# Fitting a helical minibinder to a mixed nonpolar and charged surface

A site that mixes nonpolar side chains with charged ones poses a chemical problem. Covering nonpolar surface is generally favorable, but covering a charge strips away its water, a cost that a well-placed partner must repay. The target here, a transcriptional regulatory protein from Pseudomonadota, presents such a site, with leucines, valines and aromatic rings lying among arginines and acidic residues.

Target sequence: MSQSEICPEFERINQVLARVGDRWSVLLVISMARNGASRFNELKHRLGISQRMLSVTLKALERDGLVVRTHYPEIPPKVEYALSEMGLSFHAAVDALGYWAVENLEAIDLARASYDEG

The starting design is a helical minibinder of 72 residues: NEQAKSALKKAEEFFEPHKDKFDEKHIKRFEKIIKRLSKKLDDDDDDDDDESQFEVLLTSEFLLNAMERAAQ

The predicted pose of the binder on its target:
Amino acid sequence: MSQSEICPEFERINQVLARVGDRWSVLLVISMARNGASRFNELKHRLGISQRMLSVTLKALERDGLVVRTHYPEIPPKVEYALSEMGLSFHAAVDALGYWAVENLEAIDLARASYDEG
Amino acid sequence: NEQAKSALKKAEEFFEPHKDKFDEKHIKRFEKIIKRLSKKLDDDDDDDDDESQFEVLLTSEFLLNAMERAAQ
């Protein structure tokens, strides 16, 4: 990578970090980590997410390699969504960050109150 | 609303039997979060704001994950 170029890895890394901030992505990852492979309607009802938003979010997670969509040629057909191995690793990172946030709530509240007072 | 209530209930159902695994600081923190989430659900706003339901749902899930980690 030349010194004169913006690091192309930055954009790719930033896209992954933005996934952590996406509300429904985090909830879907948590839900599949807890419950394993899940059908579309199971995820929809478990999270109370609209069908459109669920479809968009699952496609994004699949495109990122975090979710695997598996088609079972049964009658009636069965499609399940599950975390990939990379998706499970991503969940571990989200869990660690969430734990950090919960552990630090009081300190963050105090810091914000001090800042807002000026 | 039903999903947010269910998620909070799961966190409460984990908390009570595992309370002896937490130190005093964690117990106070978890009880405070549960109380605030319960109050937010009890605030009857006819708007049925999806944002409010989402906040309770997400916070309940992170609370449950944090309690599970702290109990290990």
């Amino acid at each position: 990578m030349s010194q004169s170029e913006i690091c192309p890895e930055f954009e790719r890394i930033n896209q992954v970090l933005a996934r952590v901030g996406d509300r429904w992505s985090v909830l879907l990852v948590i839900s599949m980590a807890r419950n394993g492979a899940s059908r579309f309607n199971e995820l929809k009802h478990r999270l109370g997410i609209s069908q459109r938003m669920l479809s968009v979010t699952l496609k994004a997670l699949e495109r990122d390699g975090l979710v695997v969509r598996t088609h079972y040629p049964e009658i009636p057909p069965k499609v399940e969504y599950a975390l990939s191995e990379m998706g499970l690793s991503f969940h571990a990172a989200v869990d660690a960050l969430g734990y950090w946030a919960v552990e630090n709530l009081e300190a963050i509240d105090l810091a914000r109150a001090s800042y807002d007072e000026g | 609303n039903e999903q947010a209530k269910s998620a909070l209930k799961k966190a409460e159902e984990f908390f009570e039997p595992h309370k002896d695994k937490f130190d005093e600081k964690h117990i106070k923190r978890f009880e405070k979060i549960i109380k605030r989430l319960s109050k937010k659900l009890d605030d009857d706003d006819d708007d049925d704001d999806d944002e409010s339901q989402f906040e309770v749902l997400l916070t309940s899930e992170f609370l449950l994950n944090a309690m599970e980690r702290a109990a290990q």

Every structure and outcome described here is computed, and none has been measured. Each candidate is made from the baseline, meaning the best design so far, and is compared with it. Substitutions always refer to the binder, and target residues are identified as such.

## The binder's amino terminus and second helix

The first candidate carries Q3P. Near the start of helix 1, binder Gln3 hydrogen-bonds to the backbone of target His45 and rests against target Leu47 and Gly48. Predicted affinity rises, and Q3P enters the baseline. Pro3 gives up the hydrogen bond and lies against target Arg46 and Leu47. Proline is often tolerated in a helix's first turn, and its rigid, nonpolar ring may suit this patch better than a flexible amide.

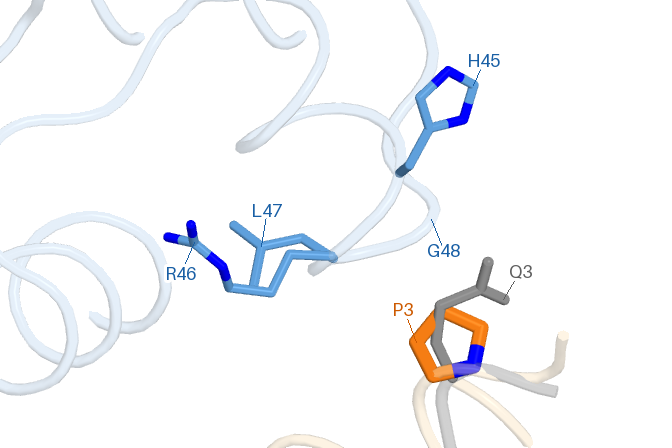
Q3P beside target His45, Arg46, Leu47 and Gly48, with the old side chain in gray, the new one in orange and target residues in blue. Dashes in these pictures mark polar contacts in a single prediction; the description keeps to bonds found in a majority of the models.

K32R alters a helix 2 lysine that has no lasting contact with the target. Predicted affinity is about the same, so the baseline stands. Arg32 finds no stable partner either, which probably explains why exchanging one positive side chain for another matters little.

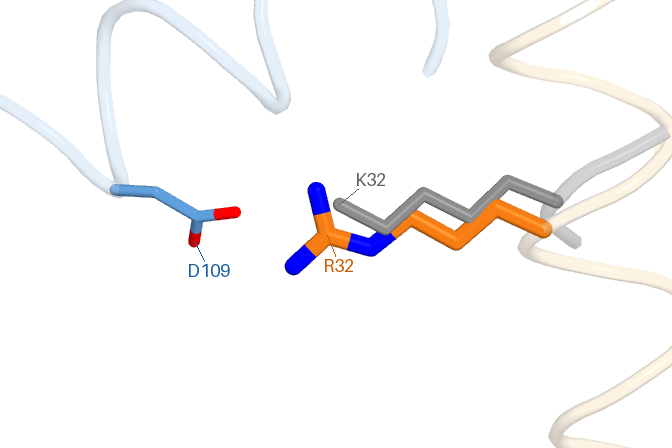
K32R, shown with target Asp109.

## The third helix and its charged borders

E51R+F62E changes two residues of helix 3. Binder Glu51 forms a salt bridge with target Arg23, while Phe62 covers target Val26, Ile30, Val94 and Gly98. The pair is expected to hurt and is dropped. Arg51 has no stable contact, and Glu62 only grazes target Val102. New contacts from binder Phe30 to target Val102 and binder Arg36 to target Asp109 do not make up the difference. Breaking the salt bridge and bringing a carboxylate to a nonpolar patch are both plausible costs.

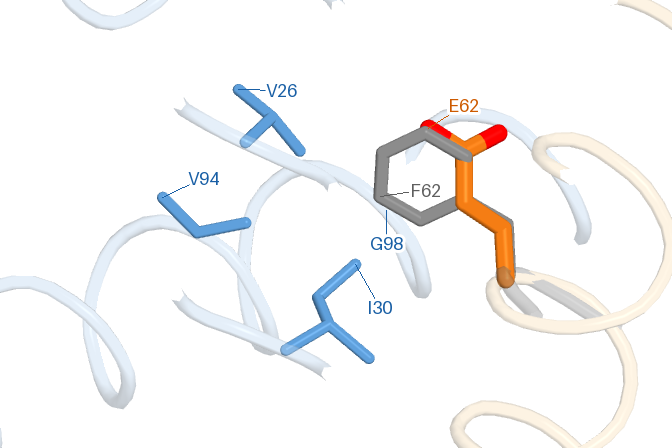
F62E with target Val26, Ile30, Val94 and Gly98.

In K25R+E68K, the helix 2 residue Lys25 starts without a regular partner, whereas Glu68 on helix 3 pairs with target Arg34. The prediction hardly moves, and neither substitution is kept. Arg25 brushes target Glu103, and Lys68 puts a positive charge near target Arg34. The original salt bridge may be worth little, as is common for ion pairs exposed to water, although some compensation by Arg25 cannot be excluded.

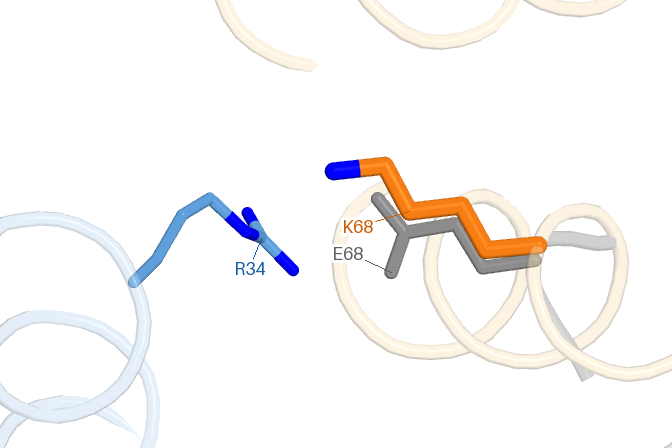
E68K with target Arg34.

D50E lengthens an acidic side chain on helix 3 that makes no sustained contact with the target. Predicted affinity holds level, and Asp50 stays. Glu50 also leaves the target unengaged, so the extra methylene apparently has nothing to contribute.

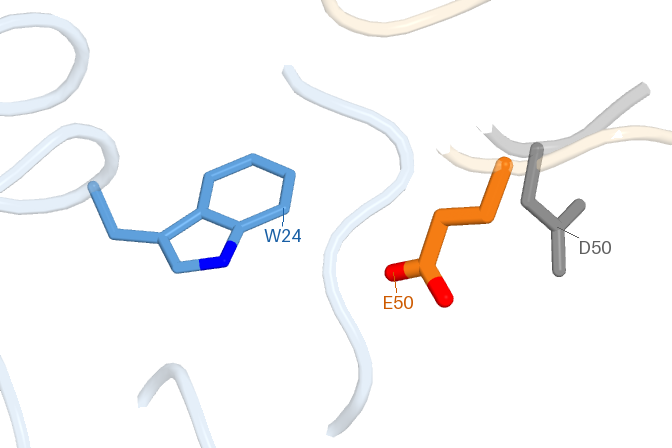
D50E, shown with target Trp24.

The next candidate is L64F+A66G. Binder Leu64 leans on target Arg34, and Ala66 sits against target Tyr99 and Val102. Predicted affinity falls, leaving the baseline unchanged. Phe64 still meets target Arg34, but that arginine loses its salt bridge to binder Glu68 and now has the like charge of binder Lys10 nearby. Gly66 scarcely reaches target Tyr99. Glycine removes a contacting methyl group and tends to destabilize helices, though the disturbance around the arginine could also be responsible.

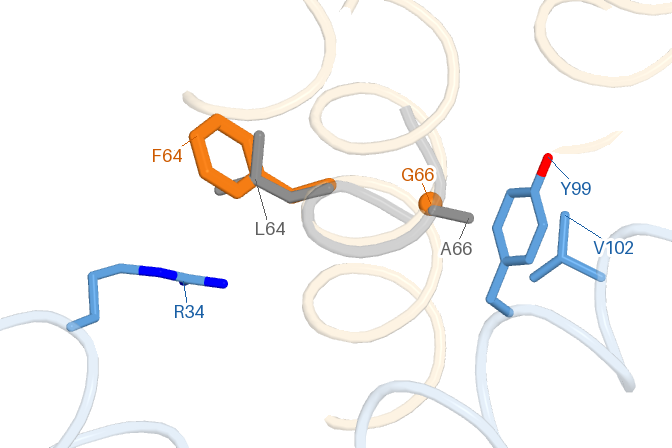
L64F+A66G with target Arg34, Tyr99 and Val102.

N65L replaces an asparagine that hydrogen-bonds to target Arg34 and touches target Asp95. The substitution is expected neither to help nor to hurt, and the baseline keeps Asn65. Leu65 contacts target Ile30 instead, suggesting a roughly even trade of a polar interaction for a nonpolar one.

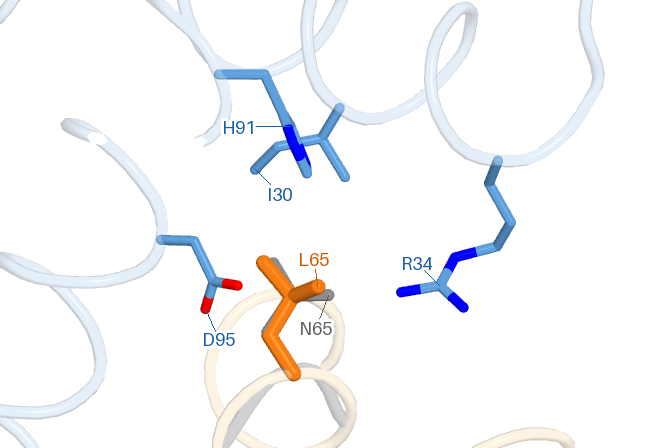
N65L among target Ile30, Arg34, His91 and Asp95.

L64E+N65H changes both the leucine resting on target Arg34 and the asparagine hydrogen-bonded to it. Together they are expected to hurt, and they are set aside. Glu64 gains a salt bridge to target Arg34, and His65 a hydrogen bond to target Asp95. Farther away, binder Arg36 pairs with target Asp109, while binder Arg29 loses its hydrogen bond to the backbone of target Val102. That loss, or the cost of dehydrating the new polar groups, may outweigh the gains. Added polar contacts need not mean higher predicted affinity.

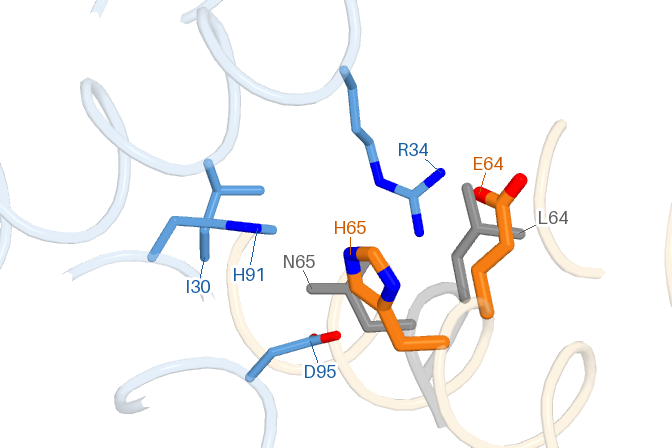
L64E+N65H with target Ile30, Arg34, His91 and Asp95.

## Aromatic positions and their neighbors across the interface

F54Y+A70V acts toward both ends of helix 3. Binder Phe54 lies against target Arg23, Trp24 and Leu27, and Ala70 just reaches target Tyr99. Predicted affinity rises, and both substitutions are carried forward. Tyr54 stays against target Arg23 and Leu27, while Val70 makes fuller contact with target Tyr99. Later models of this tyrosine also show contact with target Trp24 and a hydrogen bond to the backbone of target Arg23. Either the hydroxyl or the larger nonpolar group at position 70 could account for the gain.

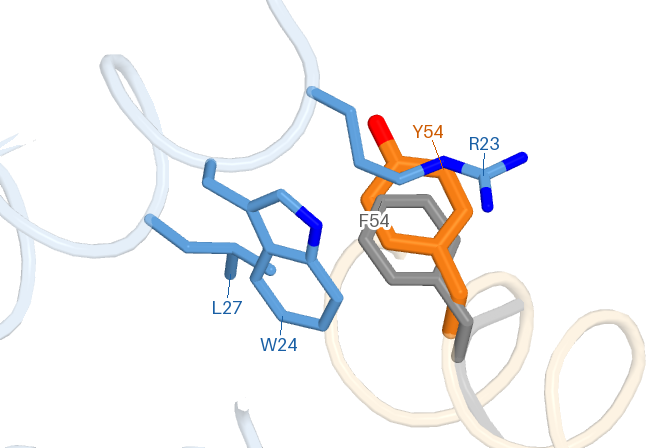
F54Y with target Arg23, Trp24 and Leu27.

In F30Y+F62I, binder Phe30 on helix 2 only skims target Val102, while Phe62 spreads over target Val26, Ile30, Val94 and Gly98. This candidate is expected to help and becomes the baseline. Tyr30 lightly touches target Val102 and Glu103, and Ile62 retains only the contact with target Gly98. These contacts do not explain the improvement, and neither substitution can be credited alone.

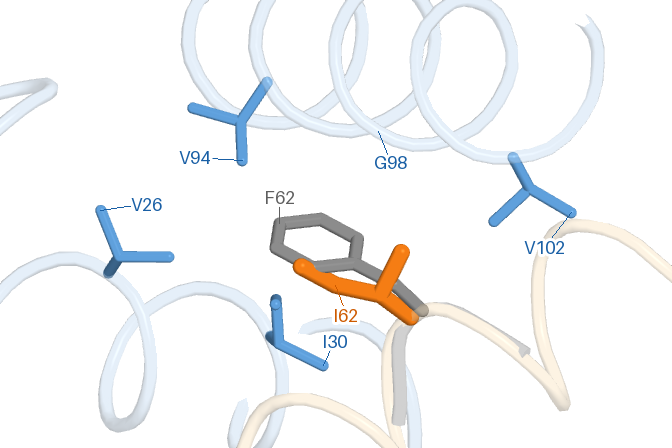
F62I with target Val26, Ile30, Val94, Gly98 and Val102.

R29Y+Y54D involves both helix 2 and helix 3. Binder Arg29 forms salt bridges with target Glu103 and Glu106 and hydrogen-bonds to the backbone of target Val102 and Glu103. Tyr54 occupies the patch formed by target Arg23, Trp24 and Leu27. Predicted affinity falls sharply, and the candidate is discarded. Tyr29 engages only target Glu106, to which it hydrogen-bonds. Asp54 gains a salt bridge to target Arg23 but loses the backbone hydrogen bond and the contact with target Leu27. At both positions, the new interaction is probably poor compensation for those removed.

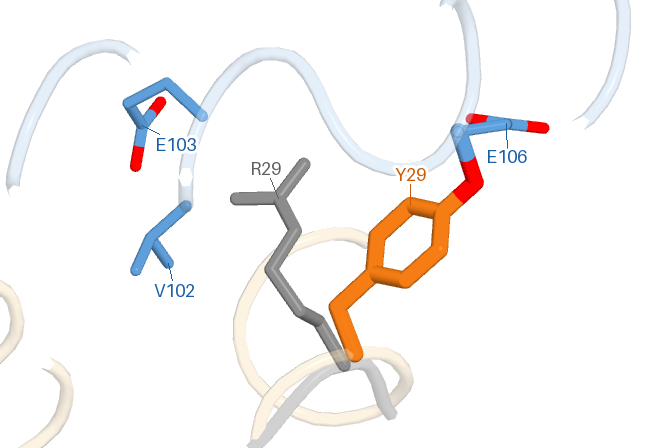
R29Y with target Val102, Glu103 and Glu106.

P17A+N65L combines a change at helix 1 Pro17, which has no persistent target contact, with one at Asn65, now hydrogen-bonded to target Arg34 and Asp95. Predicted affinity rises, so both join the baseline. Ala17 remains out of contact, Leu65 lies against target Ile30 and Asp95, and binder Glu61 adds a contact with target Leu27. Since N65L alone was neutral earlier, alanine may be helping by steadying helix 1. The baseline has changed in the meantime, however, and leucine might fit better alongside binder Ile62.

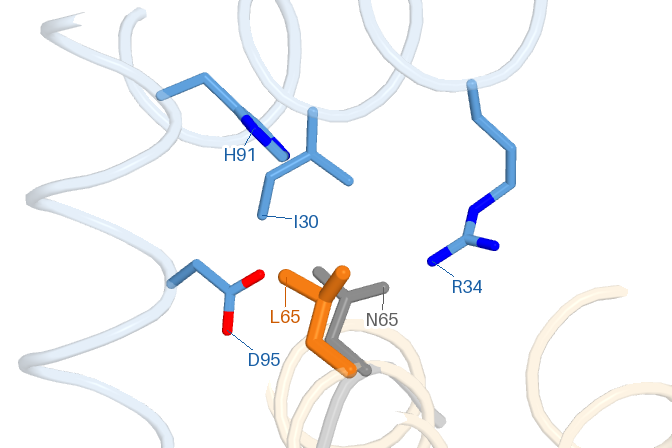
N65L with target Ile30, Arg34, His91 and Asp95.

## Around the target's leucines and arginines

L57S+E68K alters binder Leu57, which spans target Leu27 and Leu47, and Glu68, a salt-bridge partner of target Arg34. The combination is expected to hurt badly and is not kept. Ser57 reaches only target Leu27, and binder Lys68 and Lys10 both sit near the positive charge of target Arg34. Binder Tyr54 also loses target Trp24, and binder Glu61 loses target Leu27. Because E68K was tolerated in an earlier candidate, the loss of leucine's nonpolar surface is the likelier cause.

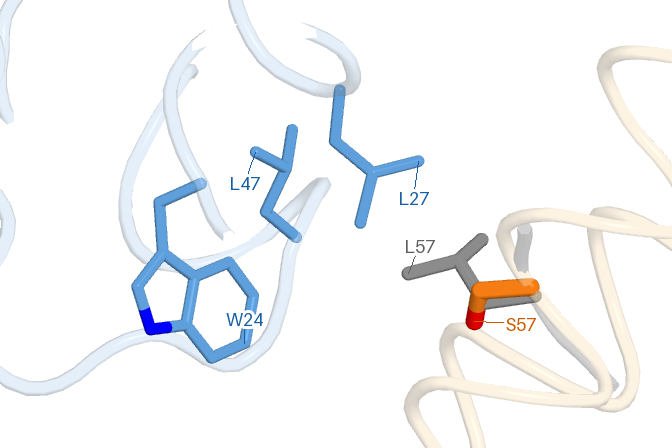
L57S with target Trp24, Leu27 and Leu47.

K10R+Y54F changes a helix 1 lysine with no regular target partner and takes the hydroxyl off Tyr54, which hydrogen-bonds to the backbone of target Arg23. Predicted affinity falls, and the baseline holds. Phe54 keeps the ring contacts with target Arg23, Trp24 and Leu27 but cannot make the hydrogen bond, while Arg10 approaches target Arg34. A useful hydroxyl would fit both this result and the earlier gain with F54Y, though repulsion between the arginines may contribute.

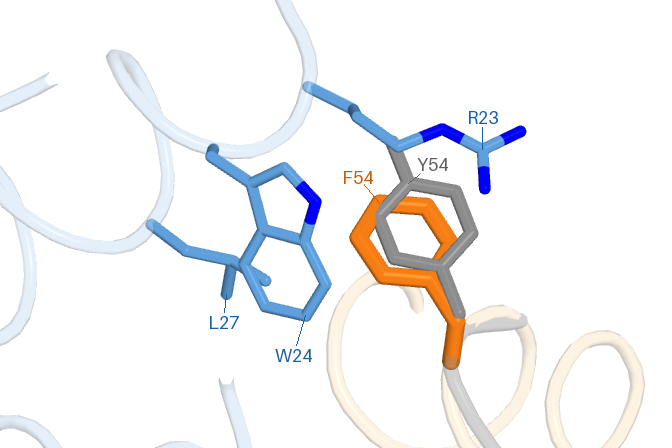
Y54F with target Arg23, Trp24 and Leu27.

In P3V+L57F, the original residues share a partner: binder Pro3 touches target Arg46 and Leu47, and Leu57 touches target Leu27 and Leu47. A large fall in predicted affinity rules the pair out. Val3 and Phe57 meet the same target residues as before, so the contacts alone give no explanation. A flat, bulky ring may fit poorly where leucine sat, or proline's rigidity may be missed.

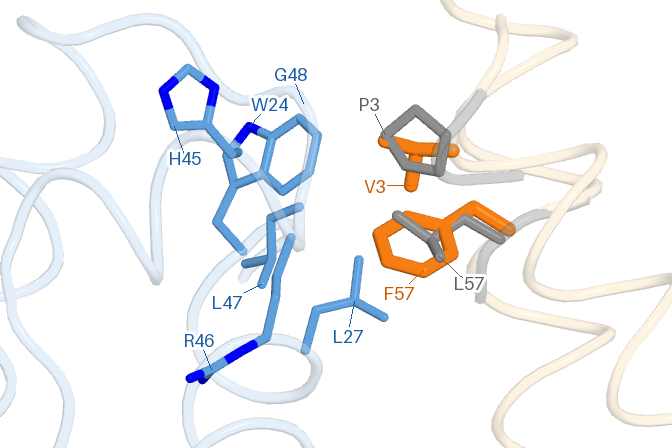
P3V+L57F with target Trp24, Leu27, His45, Arg46, Leu47 and Gly48.

E51Q+A66G neutralizes the glutamate paired with target Arg23 and removes the methyl group lying against target Tyr99 and Val102. These substitutions are expected to hurt, and neither is retained. Gln51 hydrogen-bonds to target Arg23 in place of the salt bridge, and Gly66 has only marginal contact with target Tyr99. Both changes echo earlier losses, which suggests that the charge and the methyl may each be useful, but neither has been tested alone.

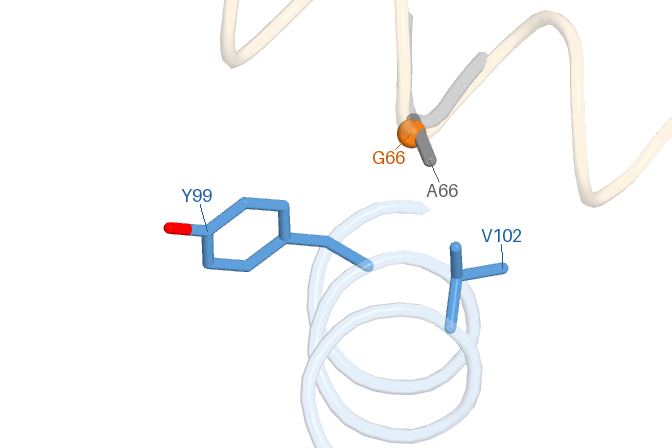
A66G with target Tyr99 and Val102.

## The target's acidic patch and leucine pair

R29F is a single substitution of the arginine that bridges target Glu103 and Glu106 and hydrogen-bonds to the backbone of target Val102 and Glu103. Predicted affinity falls steeply, so Arg29 stays. Phe29 rests against target Val102, Leu105 and Glu106 with none of those polar bonds. Binder Ile33 also loses target Leu105, and binder Leu65 loses target Asp95. Here the effect can be assigned to one position. Arginine probably suits it because its guanidinium group supplies both positive charge for the carboxylates and hydrogen-bond donors for the backbone carbonyls.

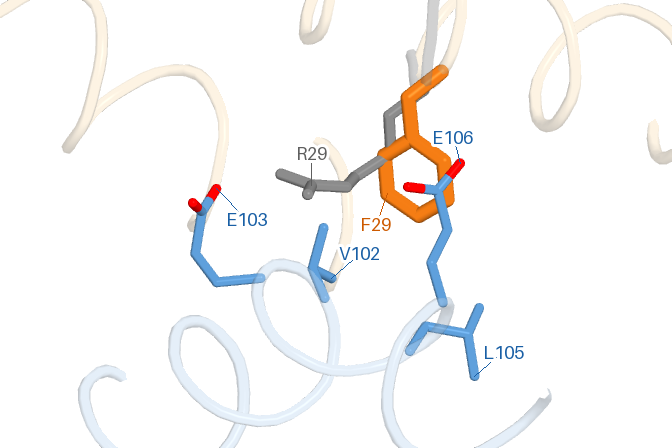
R29F with target Val102, Glu103, Leu105 and Glu106.

D50F+L57A replaces binder Asp50, which has no stable partner on the target, and Leu57, which lies across target Leu27 and Leu47. The candidate is expected to hurt greatly and is rejected. Phe50 finds no lasting contact, Ala57 hardly reaches target Leu27, and binder Lys10 ends up near target Arg34. With position 50 unengaged in every variant, shortening the side chain at position 57 is the more likely cause.

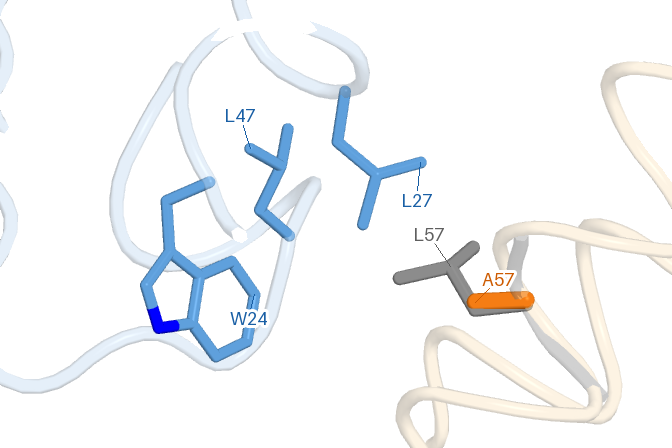
L57A with target Trp24, Leu27 and Leu47.

R29V+Y30L changes adjacent residues on helix 2. Binder Arg29 holds its network with target Val102, Glu103 and Glu106, while Tyr30 brushes the first two. Predicted affinity falls a long way, and the baseline is retained. Neither Val29 nor Leu30 keeps a stable target contact. Binder Leu63 picks up target Val102, and binder Leu65 loses target Asp95. Given the result with R29F, losing the arginine could be enough to explain the drop.

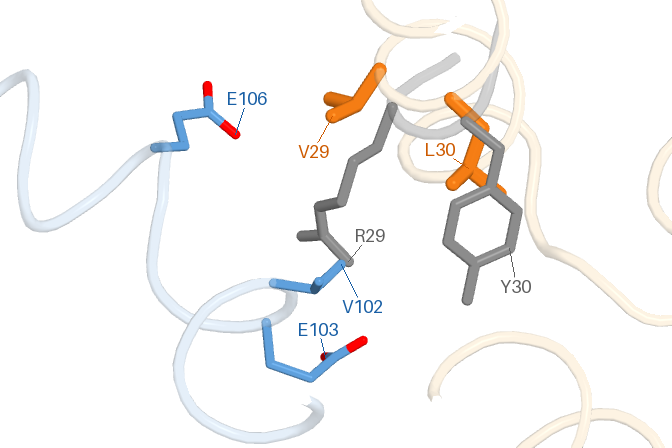
R29V+Y30L with target Val102, Glu103 and Glu106.

## The whole interface

The best design overall carries Q3P+P17A+F30Y+F54Y+F62I+N65L+A70V. Its predicted affinity is far above that of the starting design, and its interface is modelled with confidence.

Final sequence: NEPAKSALKKAEEFFEAHKDKFDEKHIKRYEKIIKRLSKKLDDDDDDDDDESQYEVLLTSEILLLAMERVAQ

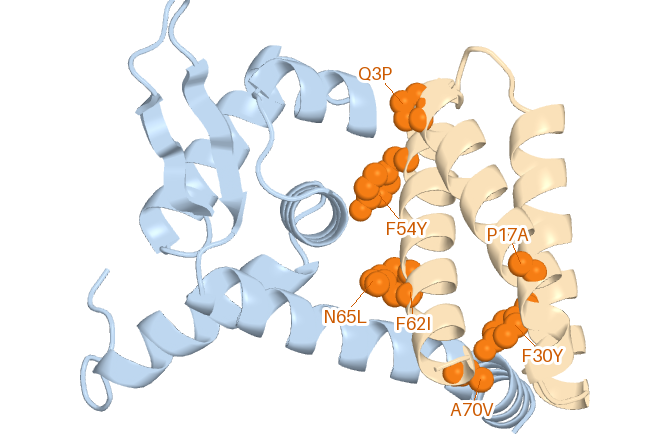
The final complex, with the target in pale blue, the binder in pale orange and side chains that differ from the start as orange spheres.

The predictions favor a binder that lays helix 3 across the target's nonpolar surface and reaches its acidic patch from helix 2. The clearest preference is for arginine at binder position 29, facing target Glu103 and Glu106. Next comes leucine at position 57, against target Leu27 and Leu47. Smaller, polar and aromatic replacements there all accompany large predicted losses, although always alongside a second substitution.

Proline at binder position 3 is favored in its own right. Paired substitutions support tyrosine at 54, offering a ring and a hydroxyl near target Arg23, and aliphatic side chains at 62, 65, 66 and 70. They also support glutamate at 51, opposite the same target arginine. Binder Glu61 and Arg69 form salt bridges with target Arg34 and Asp95, respectively, but their worth is untested.

The predictions chiefly argue against replacing binder Arg29 with an uncharged residue or changing the shape of Leu57. More tentatively, they disfavor acidic side chains at 54 and 62, glycine at 66, and the glutamate and histidine pair at 64 and 65. Conservative substitutions at binder positions 32 and 50, which do not engage the target, are expected to offer little.